The target is the flagellar motor switch protein FliG C-terminal domain-containing protein from unclassified Candidatus Margulisiibacteriota, possibly just one domain of it.

Target sequence: MNENYFYFITKKNIQKFVFLLDKELAKNPGRDLELLTIVIGCLPGELAVDVLEHYPMEMQAEIMVGLVNYQQFEAEEVKRVVELFSENIKCVLGGEEFTKKVFERLDNDEKIAITSSISKSYSECSQKISHLVILFDDLFDMEAKDFNMVFSGIDANILAPAMVNMPDDKKKKVLASVSEGMGMMINEFIELRGDSIGKHEIEQAQKYIIDYSATFEAKGLIRIK

Starting binder sequence: NAEIRRIRILLRFFIREFDREVRKLRRALRDGDEDRAERPFNHLIVLIELIEDLREALRRARQ

Folding the sequences together gives this model.
Amino acid sequence: MNENYFYFITKKNIQKFVFLLDKELAKNPGRDLELLTIVIGCLPGELAVDVLEHYPMEMQAEIMVGLVNYQQFEAEEVKRVVELFSENIKCVLGGEEFTKKVFERLDNDEKIAITSSISKSYSECSQKISHLVILFDDLFDMEAKDFNMVFSGIDANILAPAMVNMPDDKKKKVLASVSEGMGMMINEFIELRGDSIGKHEIEQAQKYIIDYSATFEAKGLIRIK
Amino acid sequence: NAEIRRIRILLRFFIREFDREVRKLRRALRDGDEDRAERPFNHLIVLIELIEDLREALRRARQ
């Protein structure tokens, strides 16, 4: 029986191990097949199959060619590869930066659903989660100067669709932040198209305003939360 | 260039994984299934990092 270099990898943590492995592939993409060949060649058979099946068929074939061609691995090389994972398997994957980026790919309703789900299961984390996501309603809690800076810079063709289903108190706040002429254009749009505009168009406009606001916050010009 | 070829292969794979996990997440959220949403959400966090790293590596390799 060959020495089990990856003794700390089990069925319980195999999925986390695959995620760590993928991170190492991305760090040195020119050496992805070398790393995969060593890992899969040194894992116990059942775990090796679990890792191999994660990758697309053409990569599986490349790995199998590598295993045929490299029937011996230098022990020092294997140990260096093992060291990439032995401490990190205990660490939490990801971080605040990339969590924020996942939220940025979601629409407002999806953000609400996932943050609600997490808060029910992990109430201790709810405050941290709320800081990682910006909802459209959060913009209305900004200080007046920050609110005016954001909303005065947005075209009527974005503001008007975003406001169609807004409560009257929030509509009034936006209208107070824009010119009288822009306010008239927004009200005309709502009168003419308010009943016919789709939910998707409203959500797209609101997402634009959130993203625009986030650029000001990233520059330190406003504070949303 | 062999490195550029590997980067493109990995990018294609991880972008496909990203798109698949977004669909899984959206389905789970639509169904109200918290347990089913957690795994794809965590996977997407890892995938965004991987894809950004590979895009940067591609830019450097093309210079």
């Amino acid at each position: 029986m060959n020495e089990n270099y990856f003794y700390f990898i089990t069925k319980k943590n195999i999925q986390k191990f695959v995620f760590l492995l993928d991170k190492e592939l991305a760090k040195n993409p020119g050496r992805d097949l070398e790393l995969l060949t060593i890992v899969i060649g040194c894992l116990p058979g059942e775990l090796a199959v679990d890792v191999l099946e994660h990758y697309p068929m053409e990569m599986q074939a490349e790995i199998m060619v590598g295993l045929v061609n490299y029937q011996q691995f230098e022990a020092e090389e294997v140990k260096r590869v093992v060291e990439l994972f032995s401490e990190n398997i205990k660490c939490v994957l990801g971080g605040e930066e990339f969590t924020k980026k996942v939220f940025e790919r979601l629409d407002n309703d999806e953000k609400i659903a996932i943050t609600s789900s997490i808060s029910k299961s992990y109430s201790e984390c709810s405050q941290k989660i709320s800081h990682l996501v910006i909802l459209f309603d959060d913009l209305f809690d900004m200080e007046a100067k920050d609110f005016n800076m954001v909303f005065s810079g947005i075209d009527a063709n974005i503001l008007a669709p975003a406001m169609v289903n807004m409560p009257d108190d929030k509509k009034k706040k936006v209208l107070a932040s824009v010119s009288e002429g822009m306010g008239m254009m927004i009200n005309e749009f709502i009168e003419l198209r308010g009943d016919s505009i789709g939910k998707h168009e409203i959500e797209q406009a609101q997402k634009y305003i959130i993203d625009y606001s986030a650029t000001f916050e990233a520059k330190g010009l406003i504070r949303i939360k | 260039n062999a490195e550029i070829r590997r980067i493109r292969i990995l990018l294609r794979f991880f972008i496909r994984e990203f798109d698949r996990e977004v669909r899984k997440l959206r389905r789970a959220l639509r169904d109200g299934d918290e347990d089913r949403a957690e795994r794809p959400f965590n996977h997407l966090i890892v995938l965004i990092e991987l894809i950004e790293d590979l895009r940067e590596a591609l830019r450097r390799a093309r210079q």

Every structure and outcome here is a computed prediction, with no measured affinity behind it.

## Position 13: leucine

Q: Is p.Phe13Leu likely to harm binding relative to the incumbent, the best design so far, which here is the starting binder?

A: Yes, it is likely harmful. Phe13, on the binder's first helix, rests against the target's His54, Tyr55 and Pro56. With leucine, no reliable complex emerges. A flat aromatic face probably suits these ring-bearing residues better than a smaller, branched side chain. The starting design stays.

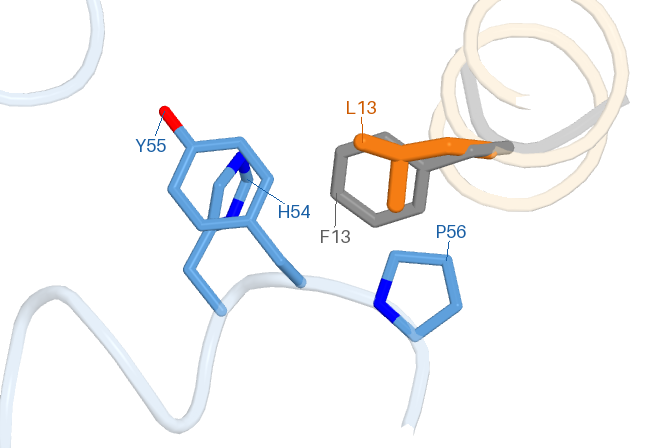
The binder's p.Phe13Leu substitution, old side chain gray and new orange, with target residues His54, Tyr55 and Pro56 in blue. Dashes in these pictures mark polar contacts in a single prediction; the discussion ignores those that don't recur across predictions.

## Position 54: glutamate

Q: How does p.Leu54Glu compare with the incumbent?

A: It probably underperforms. Leu54, on the binder's second helix, lies against the target's Ala26 and Pro29, and the glutamate variant cannot be placed with confidence. Neither target side chain can compensate a charge, which may explain the loss. Leucine is retained.

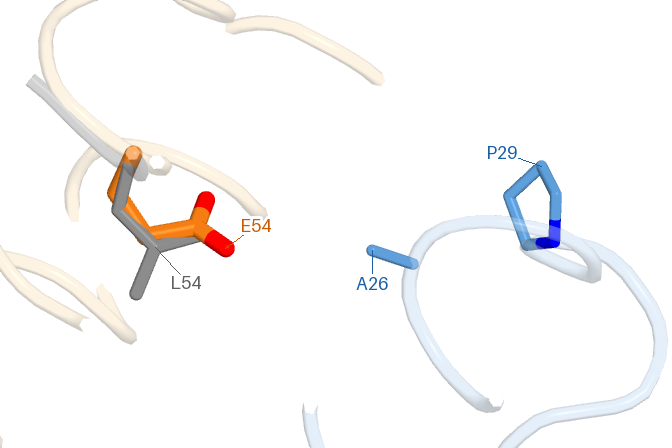
The p.Leu54Glu substitution beside target residues Ala26 and Pro29.

## Position 45: serine

Q: Suppose we swap in p.Ile45Ser. Would that be an upgrade for binding?

A: Yes, a predicted upgrade. Ile45, on the second helix, touches the target's Gly94, Phe98, Thr99 and Val102. Serine keeps the Thr99 contact and hydrogen-bonds to the backbone of Gly94. A small hydroxyl group plausibly suits this loop, where glycine leaves the backbone accessible.

Other contacts shift too: binder Glu34 gains the target's Ala113 and Ser117, and binder Glu38 reaches Ile118, while the first helix gives up some packing. The benefit may therefore come partly from the binder settling differently. This variant becomes the incumbent.

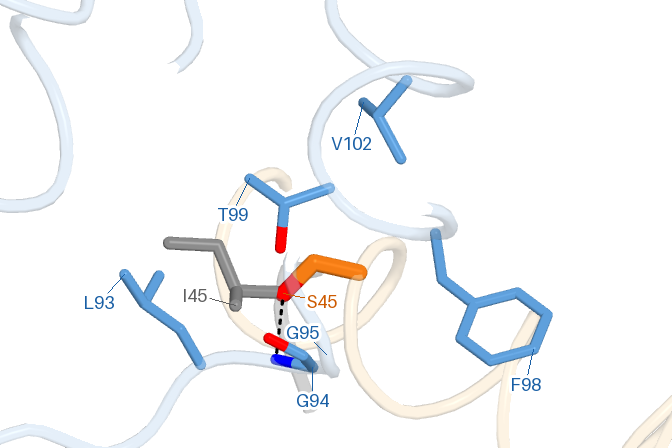
The p.Ile45Ser substitution among target residues Leu93, Gly94, Gly95, Phe98, Thr99 and Val102.

## Position 48: aspartate

Q: Is p.Ile48Asp likely to be harmful to binding?

A: Yes, likely very harmful. The binder's Ile48, a turn beyond Ser45, nestles against the target's Phe98, Lys101 and Val102. Aspartate leaves the binding arrangement uncertain. Although a lysine is nearby, a short, charged side chain seems a poor replacement for hydrocarbon on this largely greasy surface. Isoleucine stays.

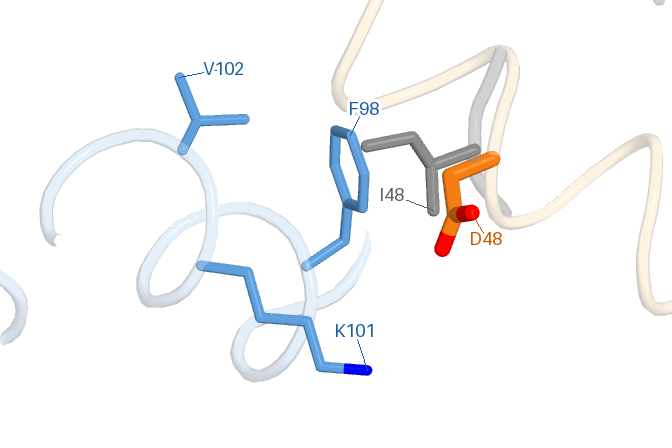
The p.Ile48Asp substitution near target residues Phe98, Lys101 and Val102.

## Position 34: tyrosine

Q: How does p.Glu34Tyr fare against the incumbent?

A: It probably outperforms it by a wide margin. Glu34, early in the binder's second helix, touches the target's Ala113, makes a backbone hydrogen bond with Ser117 and forms a salt bridge with Lys120. Tyrosine gives up those polar links and lies against Glu110 and Ala113. Meanwhile, binder Ala37 meets target Ile114, and binder Glu38 pairs with target Lys16.

Covering this target helix with a broad ring may be worth more than a salt bridge that competes with water, though the neighbouring gains could also contribute. Tyr34 is carried forward alongside Ser45.

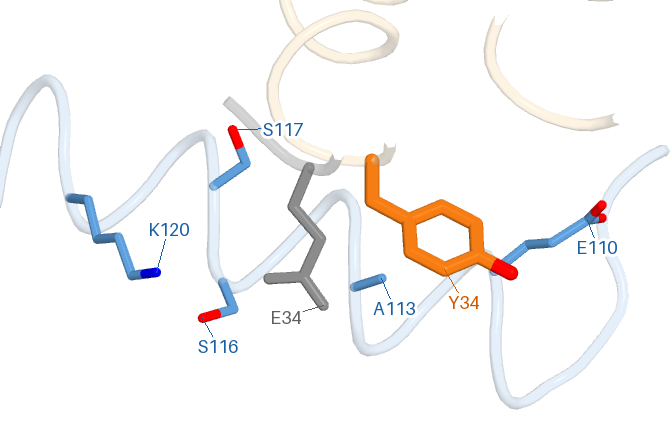
The p.Glu34Tyr substitution with target residues Glu110, Ala113, Ser116, Ser117 and Lys120.

## Position 49: tyrosine

Q: Would swapping in p.Glu49Tyr be an upgrade?

A: No, a severe predicted downgrade. The binder's Glu49 hydrogen-bonds to the backbone of target Gly95 and leans on Phe98. The tyrosine variant yields no dependable model of the complex. Its rigid ring may be unable to reproduce the carboxylate's approach to the loop. Glutamate remains.

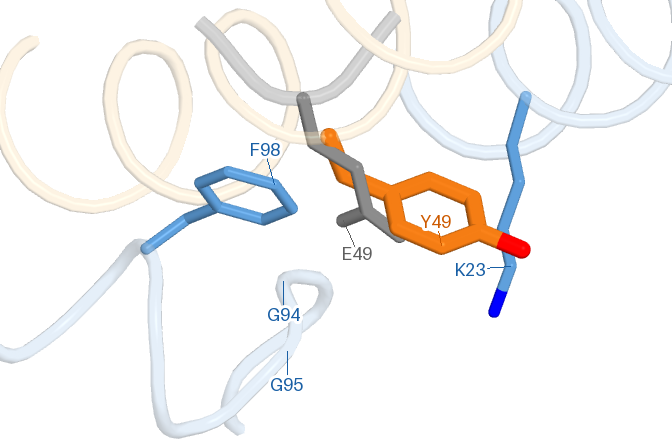
The p.Glu49Tyr substitution near target residues Lys23, Gly94, Gly95 and Phe98.

## Position 37: isoleucine

Q: Is p.Ala37Ile likely to hurt binding?

A: Yes, it likely does. Both side chains touch the target's Ile114 from the second helix, so the added bulk finds no new partner. Around it, the binder gains contacts with target Ser117, Ser123 and Ile129, but loses the Glu38 salt bridge to target Lys16 and the Phe41 contact with target Leu106. This mixed exchange does not clearly explain the result, though isoleucine's branching is generally less comfortable in a helix. Alanine is kept.

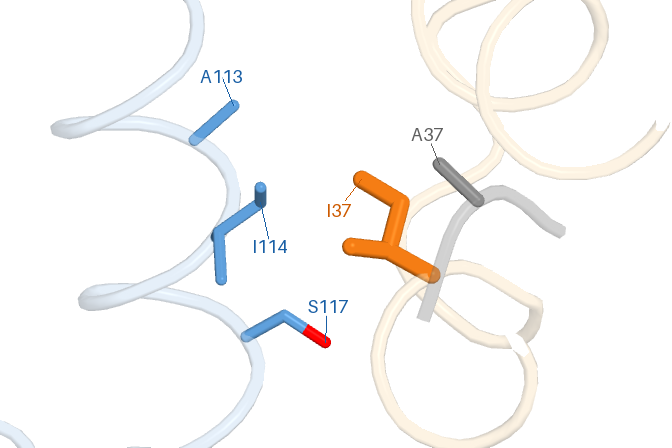
The p.Ala37Ile substitution beside target residues Ala113, Ile114 and Ser117.

## Position 13: tyrosine

Q: How does p.Phe13Tyr measure up to the incumbent?

A: It probably falls far short. Tyrosine preserves phenylalanine's packing against the target's His54, Tyr55 and Pro56, and adds hydrogen bonds to the side chain and backbone of His54. The contacts do not explain the drop. One possibility is that the hydroxyl costs more to remove from water than its new bonds repay. Phe13 stays.

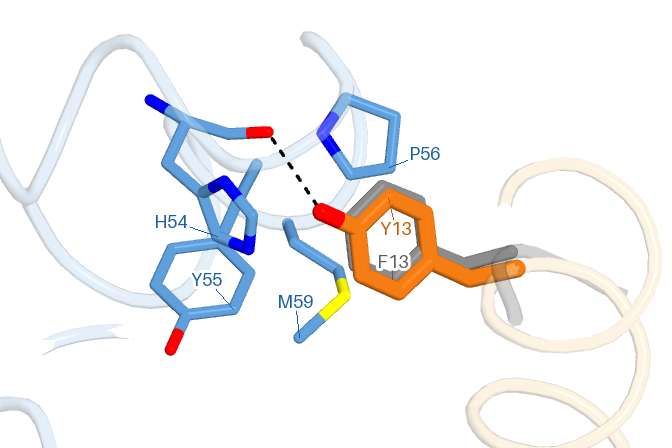
The p.Phe13Tyr substitution with target residues His54, Tyr55, Pro56 and Met59.

## Position 13: serine

Q: Suppose we try p.Phe13Ser. Is that an upgrade?

A: No, a large predicted downgrade. Serine removes the ring that covers the target's His54, Tyr55 and Pro56, and no convincing bound arrangement is found. Together with leucine and tyrosine, this suggests that the site prefers a full aromatic ring without a polar tip. The incumbent stands.

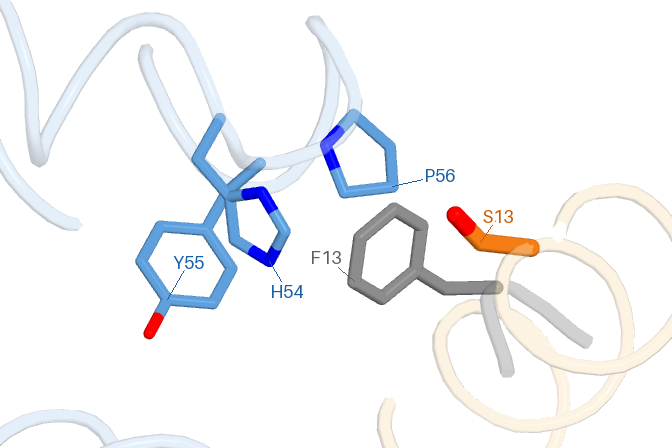
The p.Phe13Ser substitution beside target residues His54, Tyr55 and Pro56.

## Position 10: glutamate

Q: Is p.Leu10Glu likely to be harmful?

A: Yes, likely severely so. Leu10, on the binder's first helix, fits against the target's Pro29, Asp32 and Met59. With glutamate, the binder's placement becomes unreliable. The substitution would put a negative charge beside Asp32 and between nonpolar side chains, so both repulsion and lost packing are plausible causes. Leucine is retained.

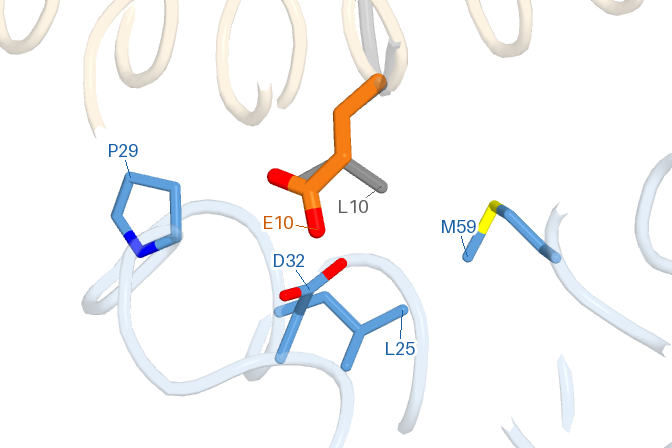
The p.Leu10Glu variant laid onto the earlier design's pose, with target residues Leu25, Pro29, Asp32 and Met59.

## Position 54: phenylalanine

Q: How does p.Leu54Phe compare with the incumbent?

A: It probably underperforms badly. Where leucine touches the target's Ala26 and Pro29, phenylalanine touches Leu25 and Ala26. The binder's first helix is affected too: Arg6 gains packing, but Ile9 loses target Met59, and Leu10 loses target Pro29 and Asp32. The ring may disturb how both helices sit. Since glutamate also fares worse, size and nonpolar character both appear to matter. Leu54 stays.

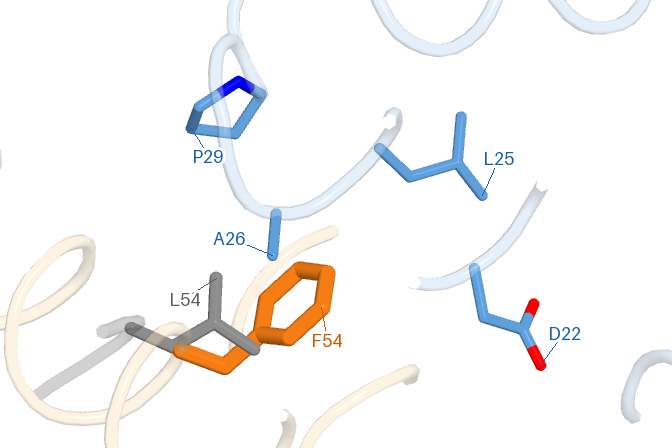
The p.Leu54Phe substitution among target residues Asp22, Leu25, Ala26 and Pro29.

## Position 9: leucine

Q: Would p.Ile9Leu be an upgrade for binding?

A: No, the prediction is more of a wash. Leucine keeps this first-helix position's contact with target Met59 and also reaches Glu58, while binder Arg5 loses its salt bridge to target Glu62. The side chains are alike in size and greasiness, and the small changes may cancel. The incumbent keeps Ile9.

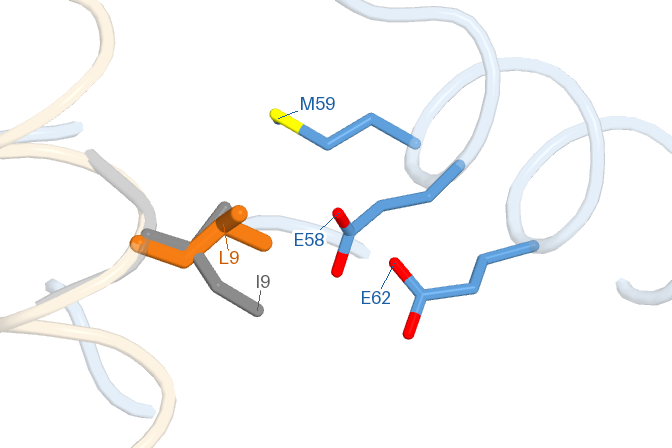
The p.Ile9Leu substitution near target residues Glu58, Met59 and Glu62.

## Position 10: phenylalanine

Q: Is p.Leu10Phe likely to damage binding?

A: Yes, likely a great deal. Phenylalanine retains the target's Asp32 and Met59 and reaches Leu25 and Tyr55, but lets go of Pro29. Although binder Glu3 and Arg6 gain packing, binder Phe13, Arg39 and Leu54 lose the target's Tyr55, Phe19 and Pro29, respectively. The larger ring seems to gain its contacts at the expense of the overall fit. Leucine remains, favored over both charge and bulk.

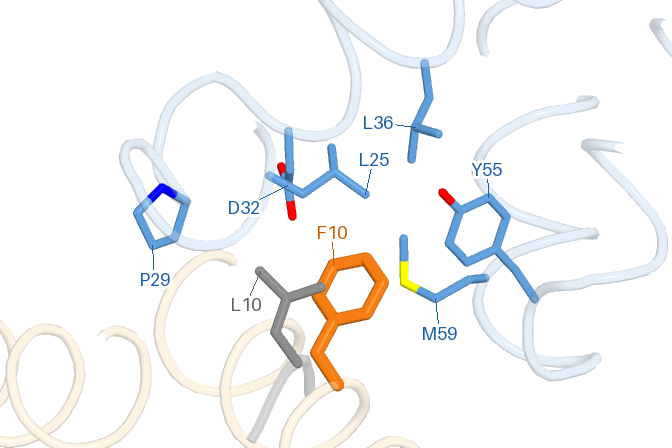
The p.Leu10Phe substitution with target residues Leu25, Pro29, Asp32, Leu36, Tyr55 and Met59.

## Position 41: leucine

Q: How does p.Phe41Leu fare against the incumbent?

A: It probably does much worse. From the binder's second helix, Phe41 spans a hydrophobic pocket formed by the target's Val102, Phe103, Leu106, Ile114 and Ile118. Leucine reaches only Val102 and Phe103. Binder Leu29 picks up Ile114, but binder Glu38 and Arg39 lose the target's Lys16 and Phe19. Leucine appears too small to fill the pocket, and Phe41 is kept.

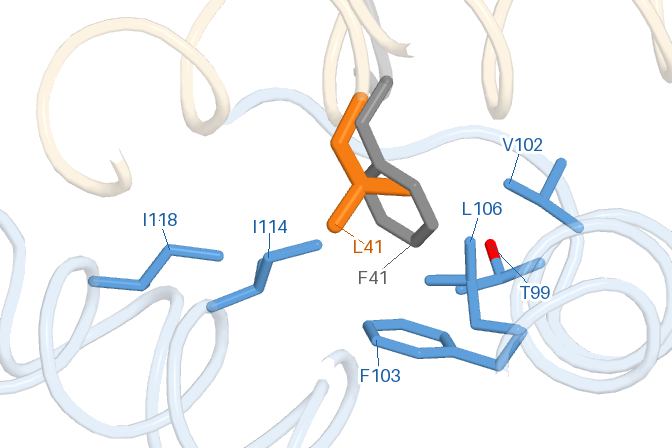
The p.Phe41Leu substitution among target residues Thr99, Val102, Phe103, Leu106, Ile114 and Ile118.

## Position 42: phenylalanine

Q: Suppose we swap in p.Asn42Phe. Would that be an upgrade?

A: Yes, a predicted upgrade. The binder's Asn42 only grazes the target's Lys16, Phe19, Val92, Leu93 and Ile118. Phenylalanine settles against Leu93, Ile118, Tyr122 and Cys125, apparently filling nonpolar space that asparagine leaves underused. Binder Glu38 trades its Lys16 salt bridge for hydrogen bonds to the target's Ser117, Ser121 and Ile118 backbone, while binder Phe41 loses target Leu106. This variant becomes the incumbent.

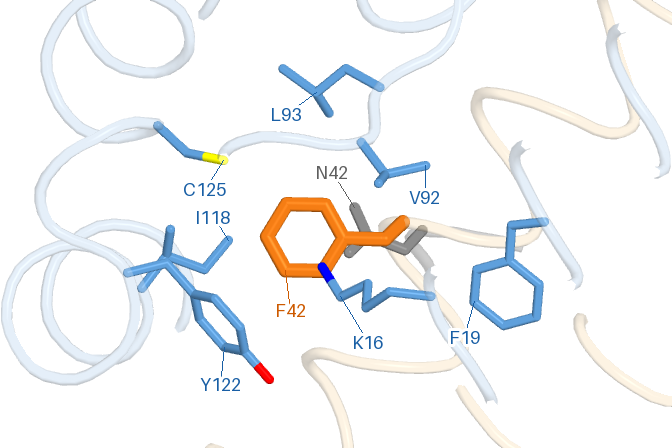
The p.Asn42Phe substitution with target residues Lys16, Phe19, Val92, Leu93, Ile118, Tyr122 and Cys125.

## What the predictions favor

The best design overall combines p.Glu34Tyr, p.Asn42Phe and p.Ile45Ser. It has a confidently modelled interface and is predicted to bind far better than the starting design.

Final binder sequence: NAEIRRIRILLRFFIREFDREVRKLRRALRDGDYDRAERPFFHLSVLIELIEDLREALRRARQ

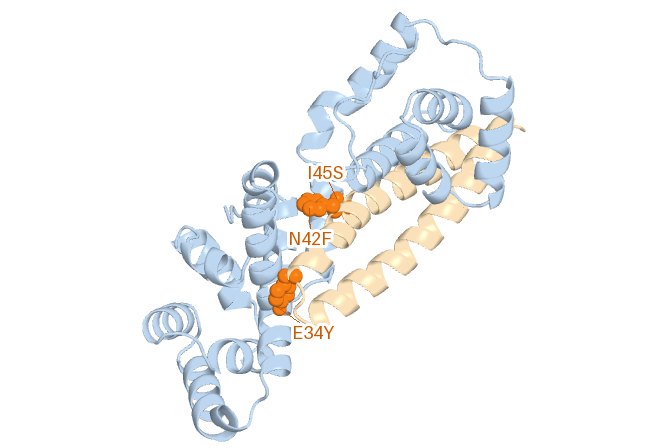
The whole final complex, with the target pale blue, the binder pale orange and the side chains that differ from the start as orange spheres.

On the binder's first helix, the predictions favor leucine at 10 against the target's Pro29 and Met59, and phenylalanine at 13 against His54, Tyr55 and Pro56. Position 9 accepts isoleucine or leucine.

On the second helix, they favor phenylalanines at 41 and 42 to fill the hydrophobic region around target Ile118, with tyrosine at 34 over target Ala113 and a small alanine at 37. Serine at 45 and glutamate at 49 suit the backbone of the target's Gly94 and Gly95. Isoleucine at 48 and leucine at 54 supply medium-sized nonpolar packing.

They disfavor acidic side chains at binder positions 10, 48 and 54, aromatic rings at 10, 49 and 54, smaller side chains at 13 and 41, isoleucine at 37, and a hydroxyl on the ring at 13. Extra bulk is favored where it appears to fill unused space while leaving the rest of the interface largely in place.